Side-chain changes in a minibinder for an HxlR family regulator

The target is a bacterial transcriptional regulator of the HxlR family.

Target sequence: MRDPDIRCGVEVTLAVMGGKWKGLVLWHLRLKTLRFAQLQRRLRTVTQKMLTQQLRELEANGLIHRQIYAEVPPRVEYSLTDEGRRVVPILELMCQWGQDYLQKTEGVTLSCTNEQ

Starting binder sequence: SEEEKEKLEDILDVAIEMEQIFDEPGITKEELIAFMEGFAKYLKKEMPENEEAQKEREEILEEVKKLADKLSIEEIQAIALSLVKQVKKNQ

In silico complex, binder last:
């Protein structure tokens, strides 16, 4: 039963990049191309199964590109597509809002510039 | 030792990446077997003391090559993933 009731661009955005992990994947790919293990370590608590699923969905939605290199050993890299890069300004705003919220409610200062 | 820990982490990172490659949608049997060979070659170089595991992987690979026309792509993928599981267990 497909729902034709989508009435808001926010619903579309959440459908393609929402949930716990997709925005964070896009965030970490904003500065450089990463391998699977590098992404998993940056996300810290994501399971391999969950990250695999998230990456497949992001690829299917056209937001990331997956490149396999047939060298020895073989490797896989992930990068933003042009459309995925258009999401980055949205993530920057989300980060700024979250920083302000945490400062107001708990007196904690975070940095969005981090590249940990 | 610190050097041994770093090497093991690298091998496990490769194993995780091989799982992503072995599960690639649309992969052909030929591509899948080639990636399995590359992984086996890598493991032979990086873990030379484990001769029994090397023999087992080589035997599995030879059998898959012989039976490739008769095995489904899903069956070959399952065999490929079993090679990765061996690495994770036999650290």
């Amino acid at each position: 039963m497909r729902d034709p009731d989508i009435r808001c661009g926010v619903e579309v955005t959440l459908a393609v990049m929402g949930g716990k992990w997709k925005g964070l994947v896009l965030w970490h790919l904003r500065l450089k191309t990463l391998r699977f293990a590098q992404l998993q370590r940056r996300l810290r608590t994501v399971t391999q199964k969950m990250l695999t699923q998230q990456l497949r969905e992001l690829e299917a939605n056209g937001l990331i590109h997956r490149q396999i290199y047939a060298e020895v050993p073989p490797r896989v890299e992930y990068s933003l597509t042009d459309e995925g890069r258009r999401v980055v300004p949205i993530l920057e705003l989300m980060c700024q809002w979250g920083q302000d919220y945490l400062q107001k409610t708990e007196g904690v200062t975070l940095s969005c510039t981090n590249e940990q | 030792s610190e050097e041994e820990k770093e090497k093991l982490e690298d091998i496990l990172d490769v194993a995780i990446e091989m799982e992503q490659i072995f599960d690639e949608p649309g992969i052909t049997k030929e591509e899948l077997i080639a990636f399995m060979e590359g992984f086996a070659k890598y493991l032979k170089k990086e873990m030379p003391e484990n001769e029994e595991a090397q023999k087992e992987r080589e035997e599995i690979l030879e059998e898959v090559k012989k039976l490739a026309d008769k095995l489904s792509i899903e069956e070959i993928q399952a065999i490929a993933l079993s090679l990765v599981k061996q690495v994770k267990k036999n650290q």

Every structure and outcome here is computed, and none has been measured in a lab.

Round 1 tests p.Glu17Ser, which the calculation disfavors. Glu17, in the binder's first helix, forms a salt bridge with target Arg35 and lies against target Val76. The serine variant has no reliably modelled binding position, plausibly because a short, neutral side chain cannot replace that charge pair. The starting sequence remains the working design.

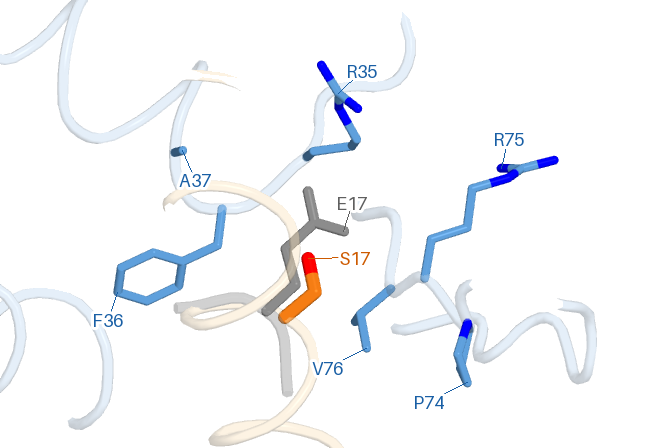
The p.Glu17Ser change near target Arg35 and Val76, with the old side chain gray, the new one orange and target residues blue. Throughout, dashed lines are the polar contacts of just the one model drawn; only those that persist from model to model count as bonds in the text.

In round 2, p.Asp13Gly/p.Gln20Glu is disfavored and dropped. On the first helix, binder Asp13 pairs with target Arg41 and touches Ala37. Binder Gln20 rests against target Phe36, hydrogen-bonds to Thr52, and has backbone-mediated bonds with Arg56 and Arg66. The variant cannot be placed with confidence. Either the deleted carboxylate or the replaced amide could be responsible.

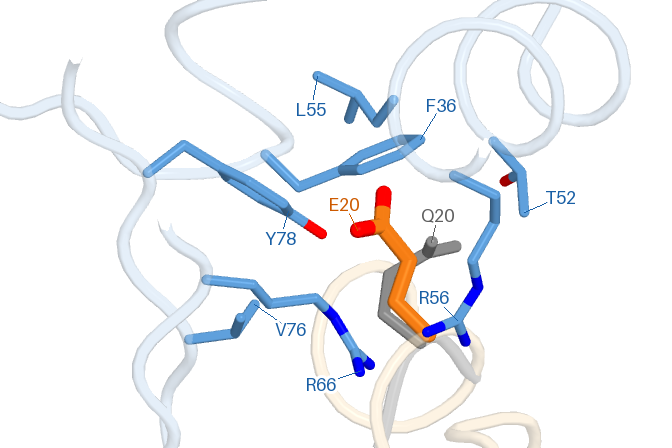
The p.Gln20Glu change, overlaid on the earlier pose, near target Phe36, Thr52, Arg56 and Arg66.

Round 3, p.Met18Phe/p.Glu24Asp, makes little difference to the calculation and is not kept. Phenylalanine at binder position 18 touches target Pro74, as methionine does. In the loop after the first helix, binder Glu24 forms salt bridges with target Arg56 and Arg66 and touches Ile68, while the shorter aspartate holds only Arg66. Those lost contacts may be dispensable, though the changes could offset each other.

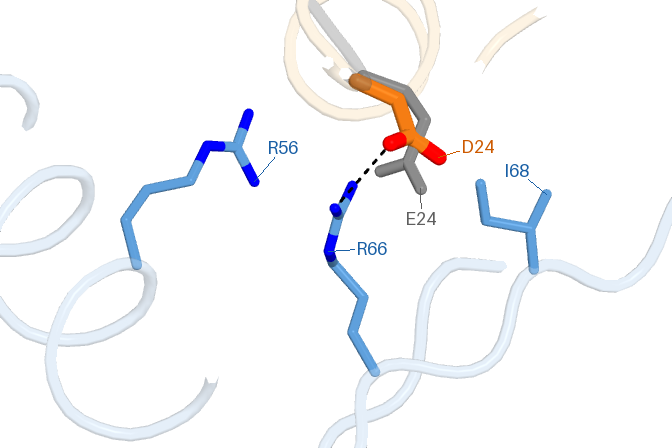
The p.Glu24Asp change beside target Arg56, Arg66 and Ile68.

Round 4 brings p.Glu24Gly, and the calculation strongly favors it. Glycine gives up the salt bridges and only grazes target Arg56 and Arg66. Binder Pro25 now settles against target Arg66, while binder Gln20 loses its backbone bond to that residue. The contacts alone do not explain the gain, but glycine may allow the loop a more comfortable turn. This becomes the working design.

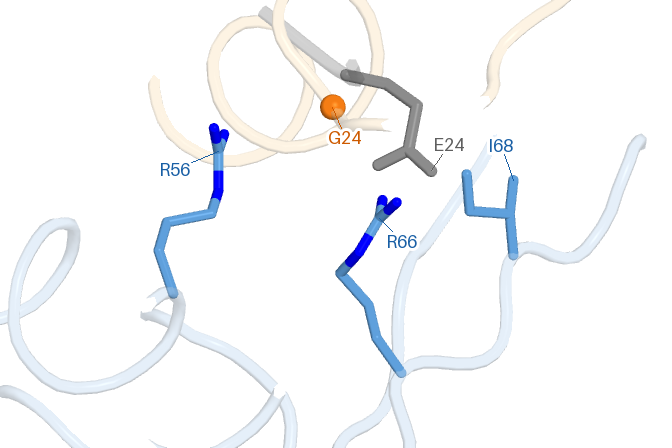
The p.Glu24Gly change beside target Arg56, Arg66 and Ile68.

In round 5, p.Glu17Gln is strongly disfavored. In the working design, binder Glu17 pairs with target Arg35, lies along Arg75 and Val76, and hydrogen-bonds to the Val76 backbone. Glutamine has nearly the same shape without the charge, yet the predicted arrangement becomes uncertain. The negative charge seems to matter, and glutamate stays.

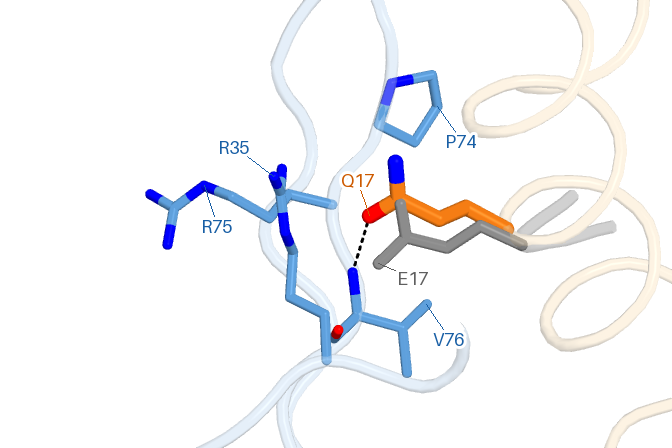
The p.Glu17Gln change near target Arg35, Arg75 and Val76.

Round 6 tries p.Met18Leu, which is also strongly disfavored. Binder Met18 touches target Pro74, and with leucine no dependable complex emerges. Both side chains are hydrophobic and phenylalanine was tolerated in round 3, so shape may matter, but the cause is unclear. Methionine stays.

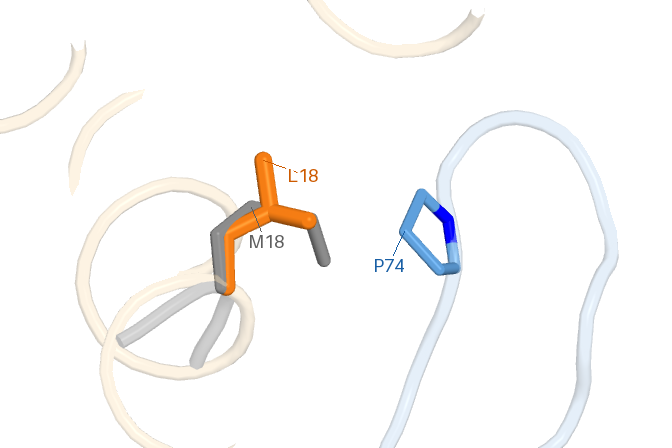
The p.Met18Leu change next to target Pro74.

Round 7, p.Phe35Tyr, is favored by the calculation. Either ring, projecting from the binder's second helix, covers target Ile68, Ala70 and Pro74. The added hydroxyl might suit a partly exposed edge of this nonpolar patch, though no new contact accounts for the gain. Tyr35 joins the working design.

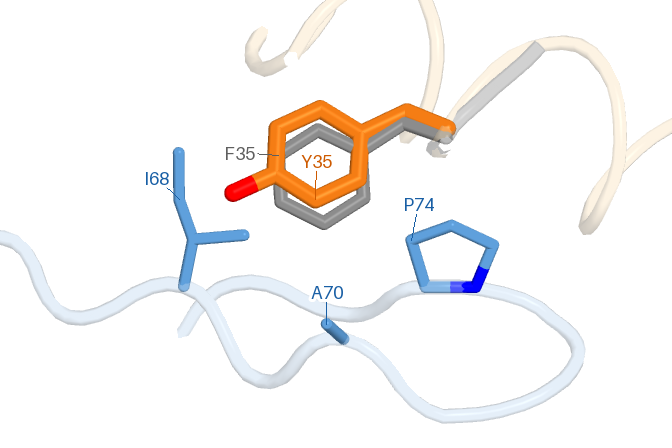
The p.Phe35Tyr change against target Ile68, Ala70 and Pro74.

For round 8, the calculation disfavors p.Gly38Ile. Binder Gly38, also in the second helix, just brushes target Val72, Pro73 and Pro74. Isoleucine makes fuller contact with Val72 and Pro74, but binder Glu17 stops lying against target Val76 and binder Ile21 loses target Arg75. The branched side chain may act as a wedge that shifts the first helix. The change is discarded.

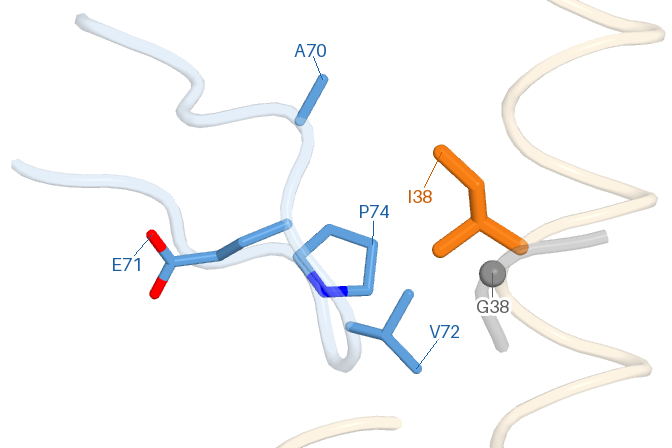
The p.Gly38Ile change near target Val72 and Pro74.

In round 9, p.Ile16Val is essentially neutral. Valine is a carbon smaller but still meets target Phe36 and Gln48 from the binder's first helix, suggesting some tolerance for size here. The working design keeps isoleucine.

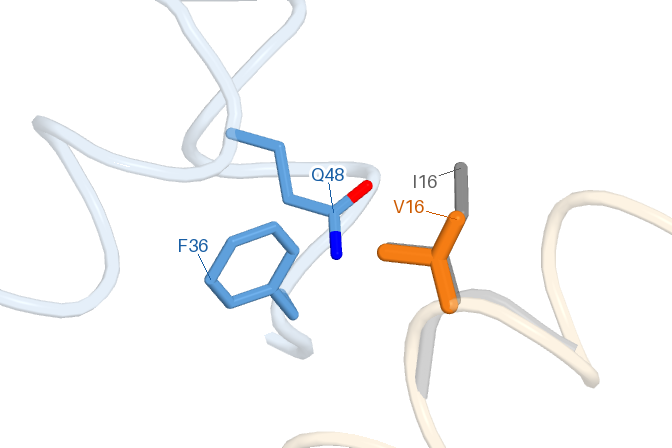
The p.Ile16Val change against target Phe36 and Gln48.

Round 10 combines p.Asp13Asn/p.Glu19Tyr, and the pair is disfavored. Binder Asn13 lacks the salt bridge to target Arg41 and scarcely reaches Ala37. Binder Glu19, on the same helix, hydrogen-bonds to target Gln48, whereas tyrosine only skims Gln48 and Thr52. Binder Gln20 gains a bond to target Tyr78, but binder Glu17 loses its bond to the target Val76 backbone. The lost polar contacts probably outweigh the new one, though neither change can be singled out. Neither is kept.

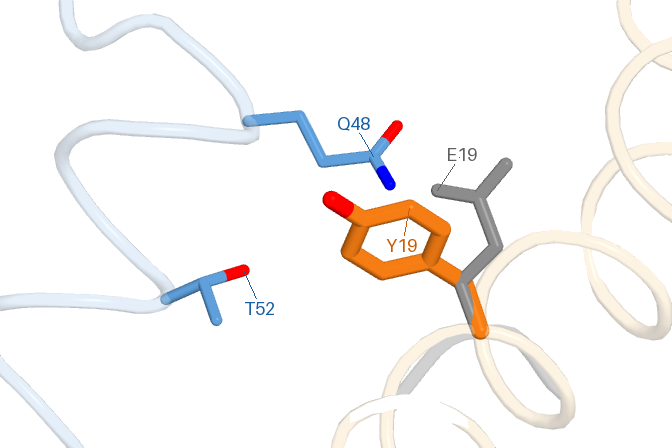
The p.Glu19Tyr change near target Gln48 and Thr52.

The calculation strongly disfavors round 11's p.Glu17Arg. It swaps the binder's salt-bridge partner for target Arg35 with a positive charge, and no trustworthy binding position results. Repulsion may add to the damage, but serine and glutamine also fare poorly, so the missing carboxylate is the likely common cause. Glu17 remains.

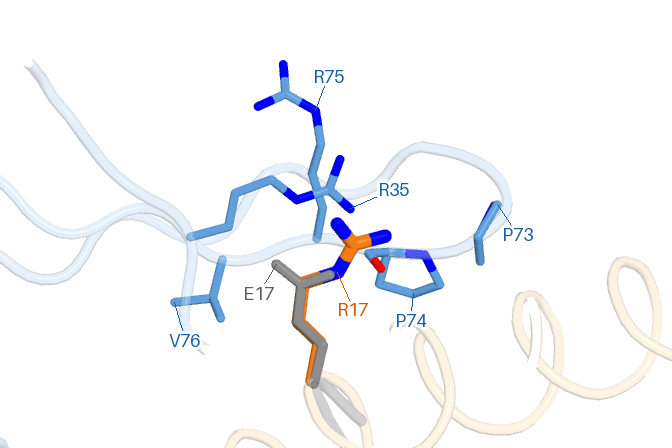
The p.Glu17Arg change, overlaid on the earlier pose, near target Arg35, Arg75 and Val76.

Round 12, p.Gly38Ala, leaves the prediction about level. Alanine turns the binder's faint contact with target Pro74 into a real one, without the losses seen for isoleucine. There appears to be room for a methyl group but no reward for it, and glycine is retained.

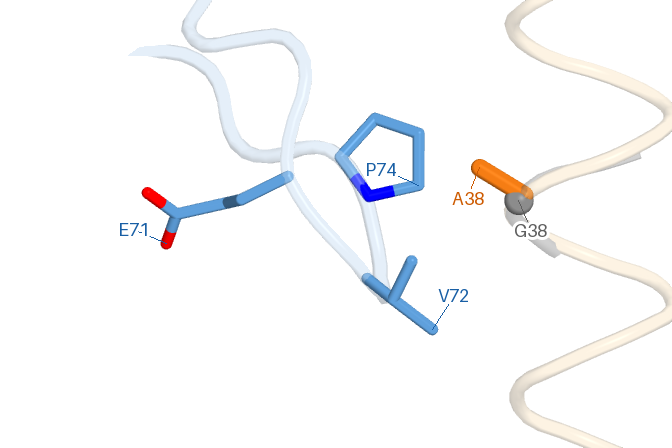
The p.Gly38Ala change near target Val72 and Pro74.

In round 13, p.Val14Met is strongly disfavored. Binder Val14 sits against target Pro73, and methionine extends to Pro74 as well. Binder Met18 then loses that proline, while binder Ile16 and Ile21 lose target Gln48 and Ile68, respectively. The second helix picks up contacts, including binder Tyr35 with target Arg75 and Val76. The longer side chain seems to push the binder into a poorer fit, so valine stays.

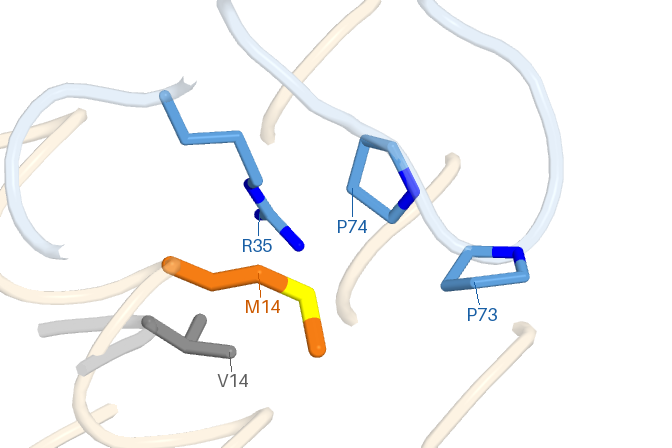
The p.Val14Met change beside target Pro73 and Pro74.

Round 14 tests p.Glu19Leu, which the calculation strongly disfavors. Leucine cannot make binder Glu19's hydrogen bond to target Gln48, and the variant's placement is unreliable. The tyrosine in round 10 also lacks this bond, which is consistent with a need for a well-placed acceptor. Glu19 is kept.

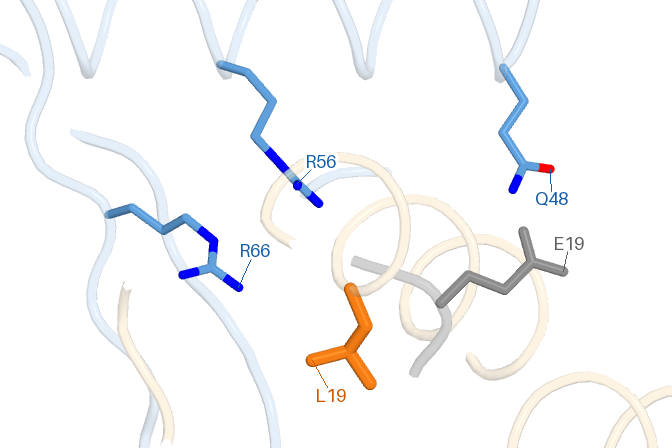
The p.Glu19Leu change, overlaid on the earlier pose, near target Gln48, Arg56 and Arg66.

In round 15, p.Glu17Gln/p.Met18Trp is strongly disfavored. Binder Gln17 keeps the hydrogen bond to the target Val76 backbone but loses the Arg35 salt bridge. Binder Trp18 spreads over target Pro73 and Pro74, while binder Tyr35 loses target Ile68 and Pro74. Glutamine alone is already very costly, so tryptophan's own effect is unknown, except that it does not rescue the design. Both changes are dropped.

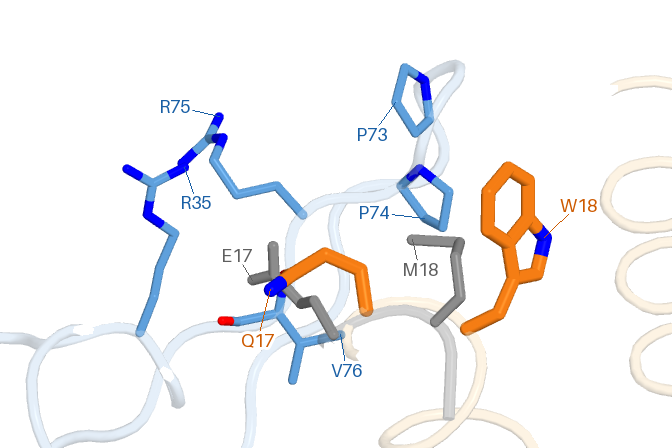
The p.Glu17Gln/p.Met18Trp changes near target Arg35, Pro73, Pro74 and Val76.

Round 16, p.Asp10Lys/p.Tyr42Trp, is favored by the calculation. Binder position 10 makes no consistent target contact as either residue. On the binder's second helix, Tyr42 touches target Pro73, and tryptophan covers Val72 too. A broader ring over this nonpolar loop is a plausible source of the gain, though an indirect effect of lysine cannot be excluded. Both enter the working design.

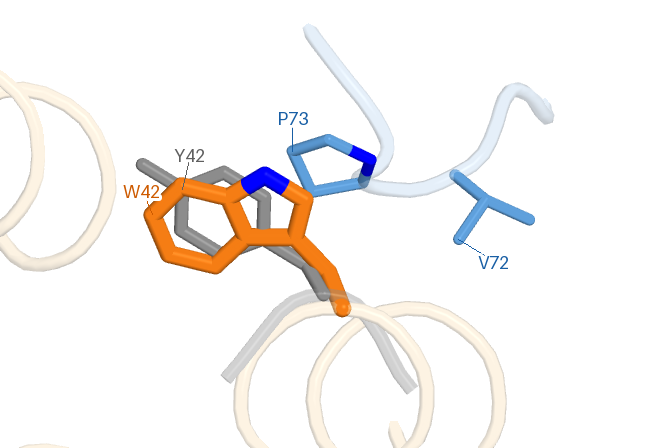
The p.Tyr42Trp change against target Val72 and Pro73.

In round 17, the calculation strongly disfavors p.Trp42Thr. Threonine still touches target Pro73 but no longer Val72. Binder Val14 also loses target Pro73, and binder Asp13 its contact with target Ala37. A large ring here may both cover the loop and steady the neighboring helix. Trp42 stays.

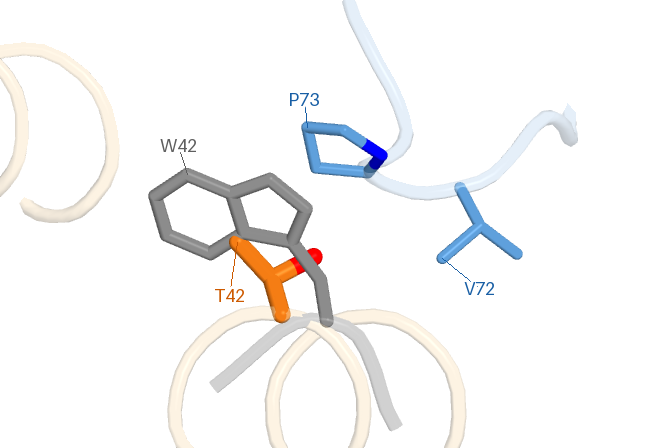
The p.Trp42Thr change against target Val72 and Pro73.

The best design overall is the one from round 16, carrying p.Asp10Lys/p.Glu24Gly/p.Phe35Tyr/p.Tyr42Trp. It is strongly favored over the start, and its interface is predicted with confidence.

Final binder sequence: SEEEKEKLEKILDVAIEMEQIFDGPGITKEELIAYMEGFAKWLKKEMPENEEAQKEREEILEEVKKLADKLSIEEIQAIALSLVKQVKKNQ

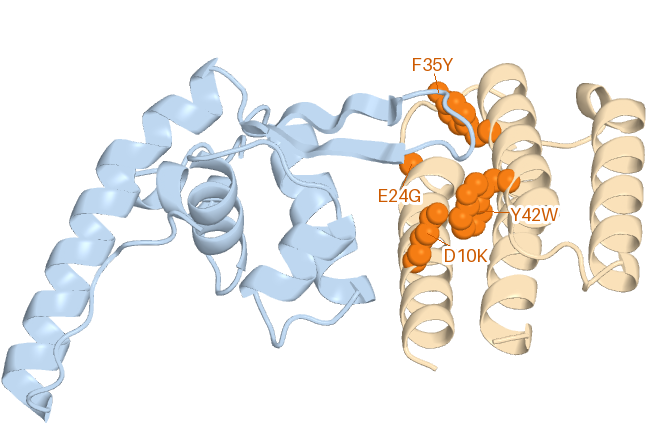
The final complex, with the target pale blue, the binder pale orange and side chains that differ from the start as orange spheres.

Against this target, the predictions favor a first helix with well-placed polar groups. Binder Glu17, facing target Arg35 and the Val76 backbone, is the clearest case, followed by binder Glu19 facing target Gln48. Binder Asp13, paired with target Arg41, and binder Gln20, bonded to target Thr52, look worth keeping, although they are changed only in combinations. At binder position 24, glycine is preferred to an acid despite the nearby target arginines.

The predictions also favor nonpolar cover for the target stretch from Ile68 to Pro74, with aromatic Tyr35 and Trp42 on the binder's second helix and Val14, Met18 and Ile21 on its first. Binder position 16 accepts isoleucine or valine against target Phe36, and binder position 38 accepts glycine or alanine. They disfavor removing the binder's charge at 17, placing leucine at 18 or 19, shrinking the ring at 42 to threonine, and adding bulk at 14 or 38, where new local contacts come at the expense of existing ones.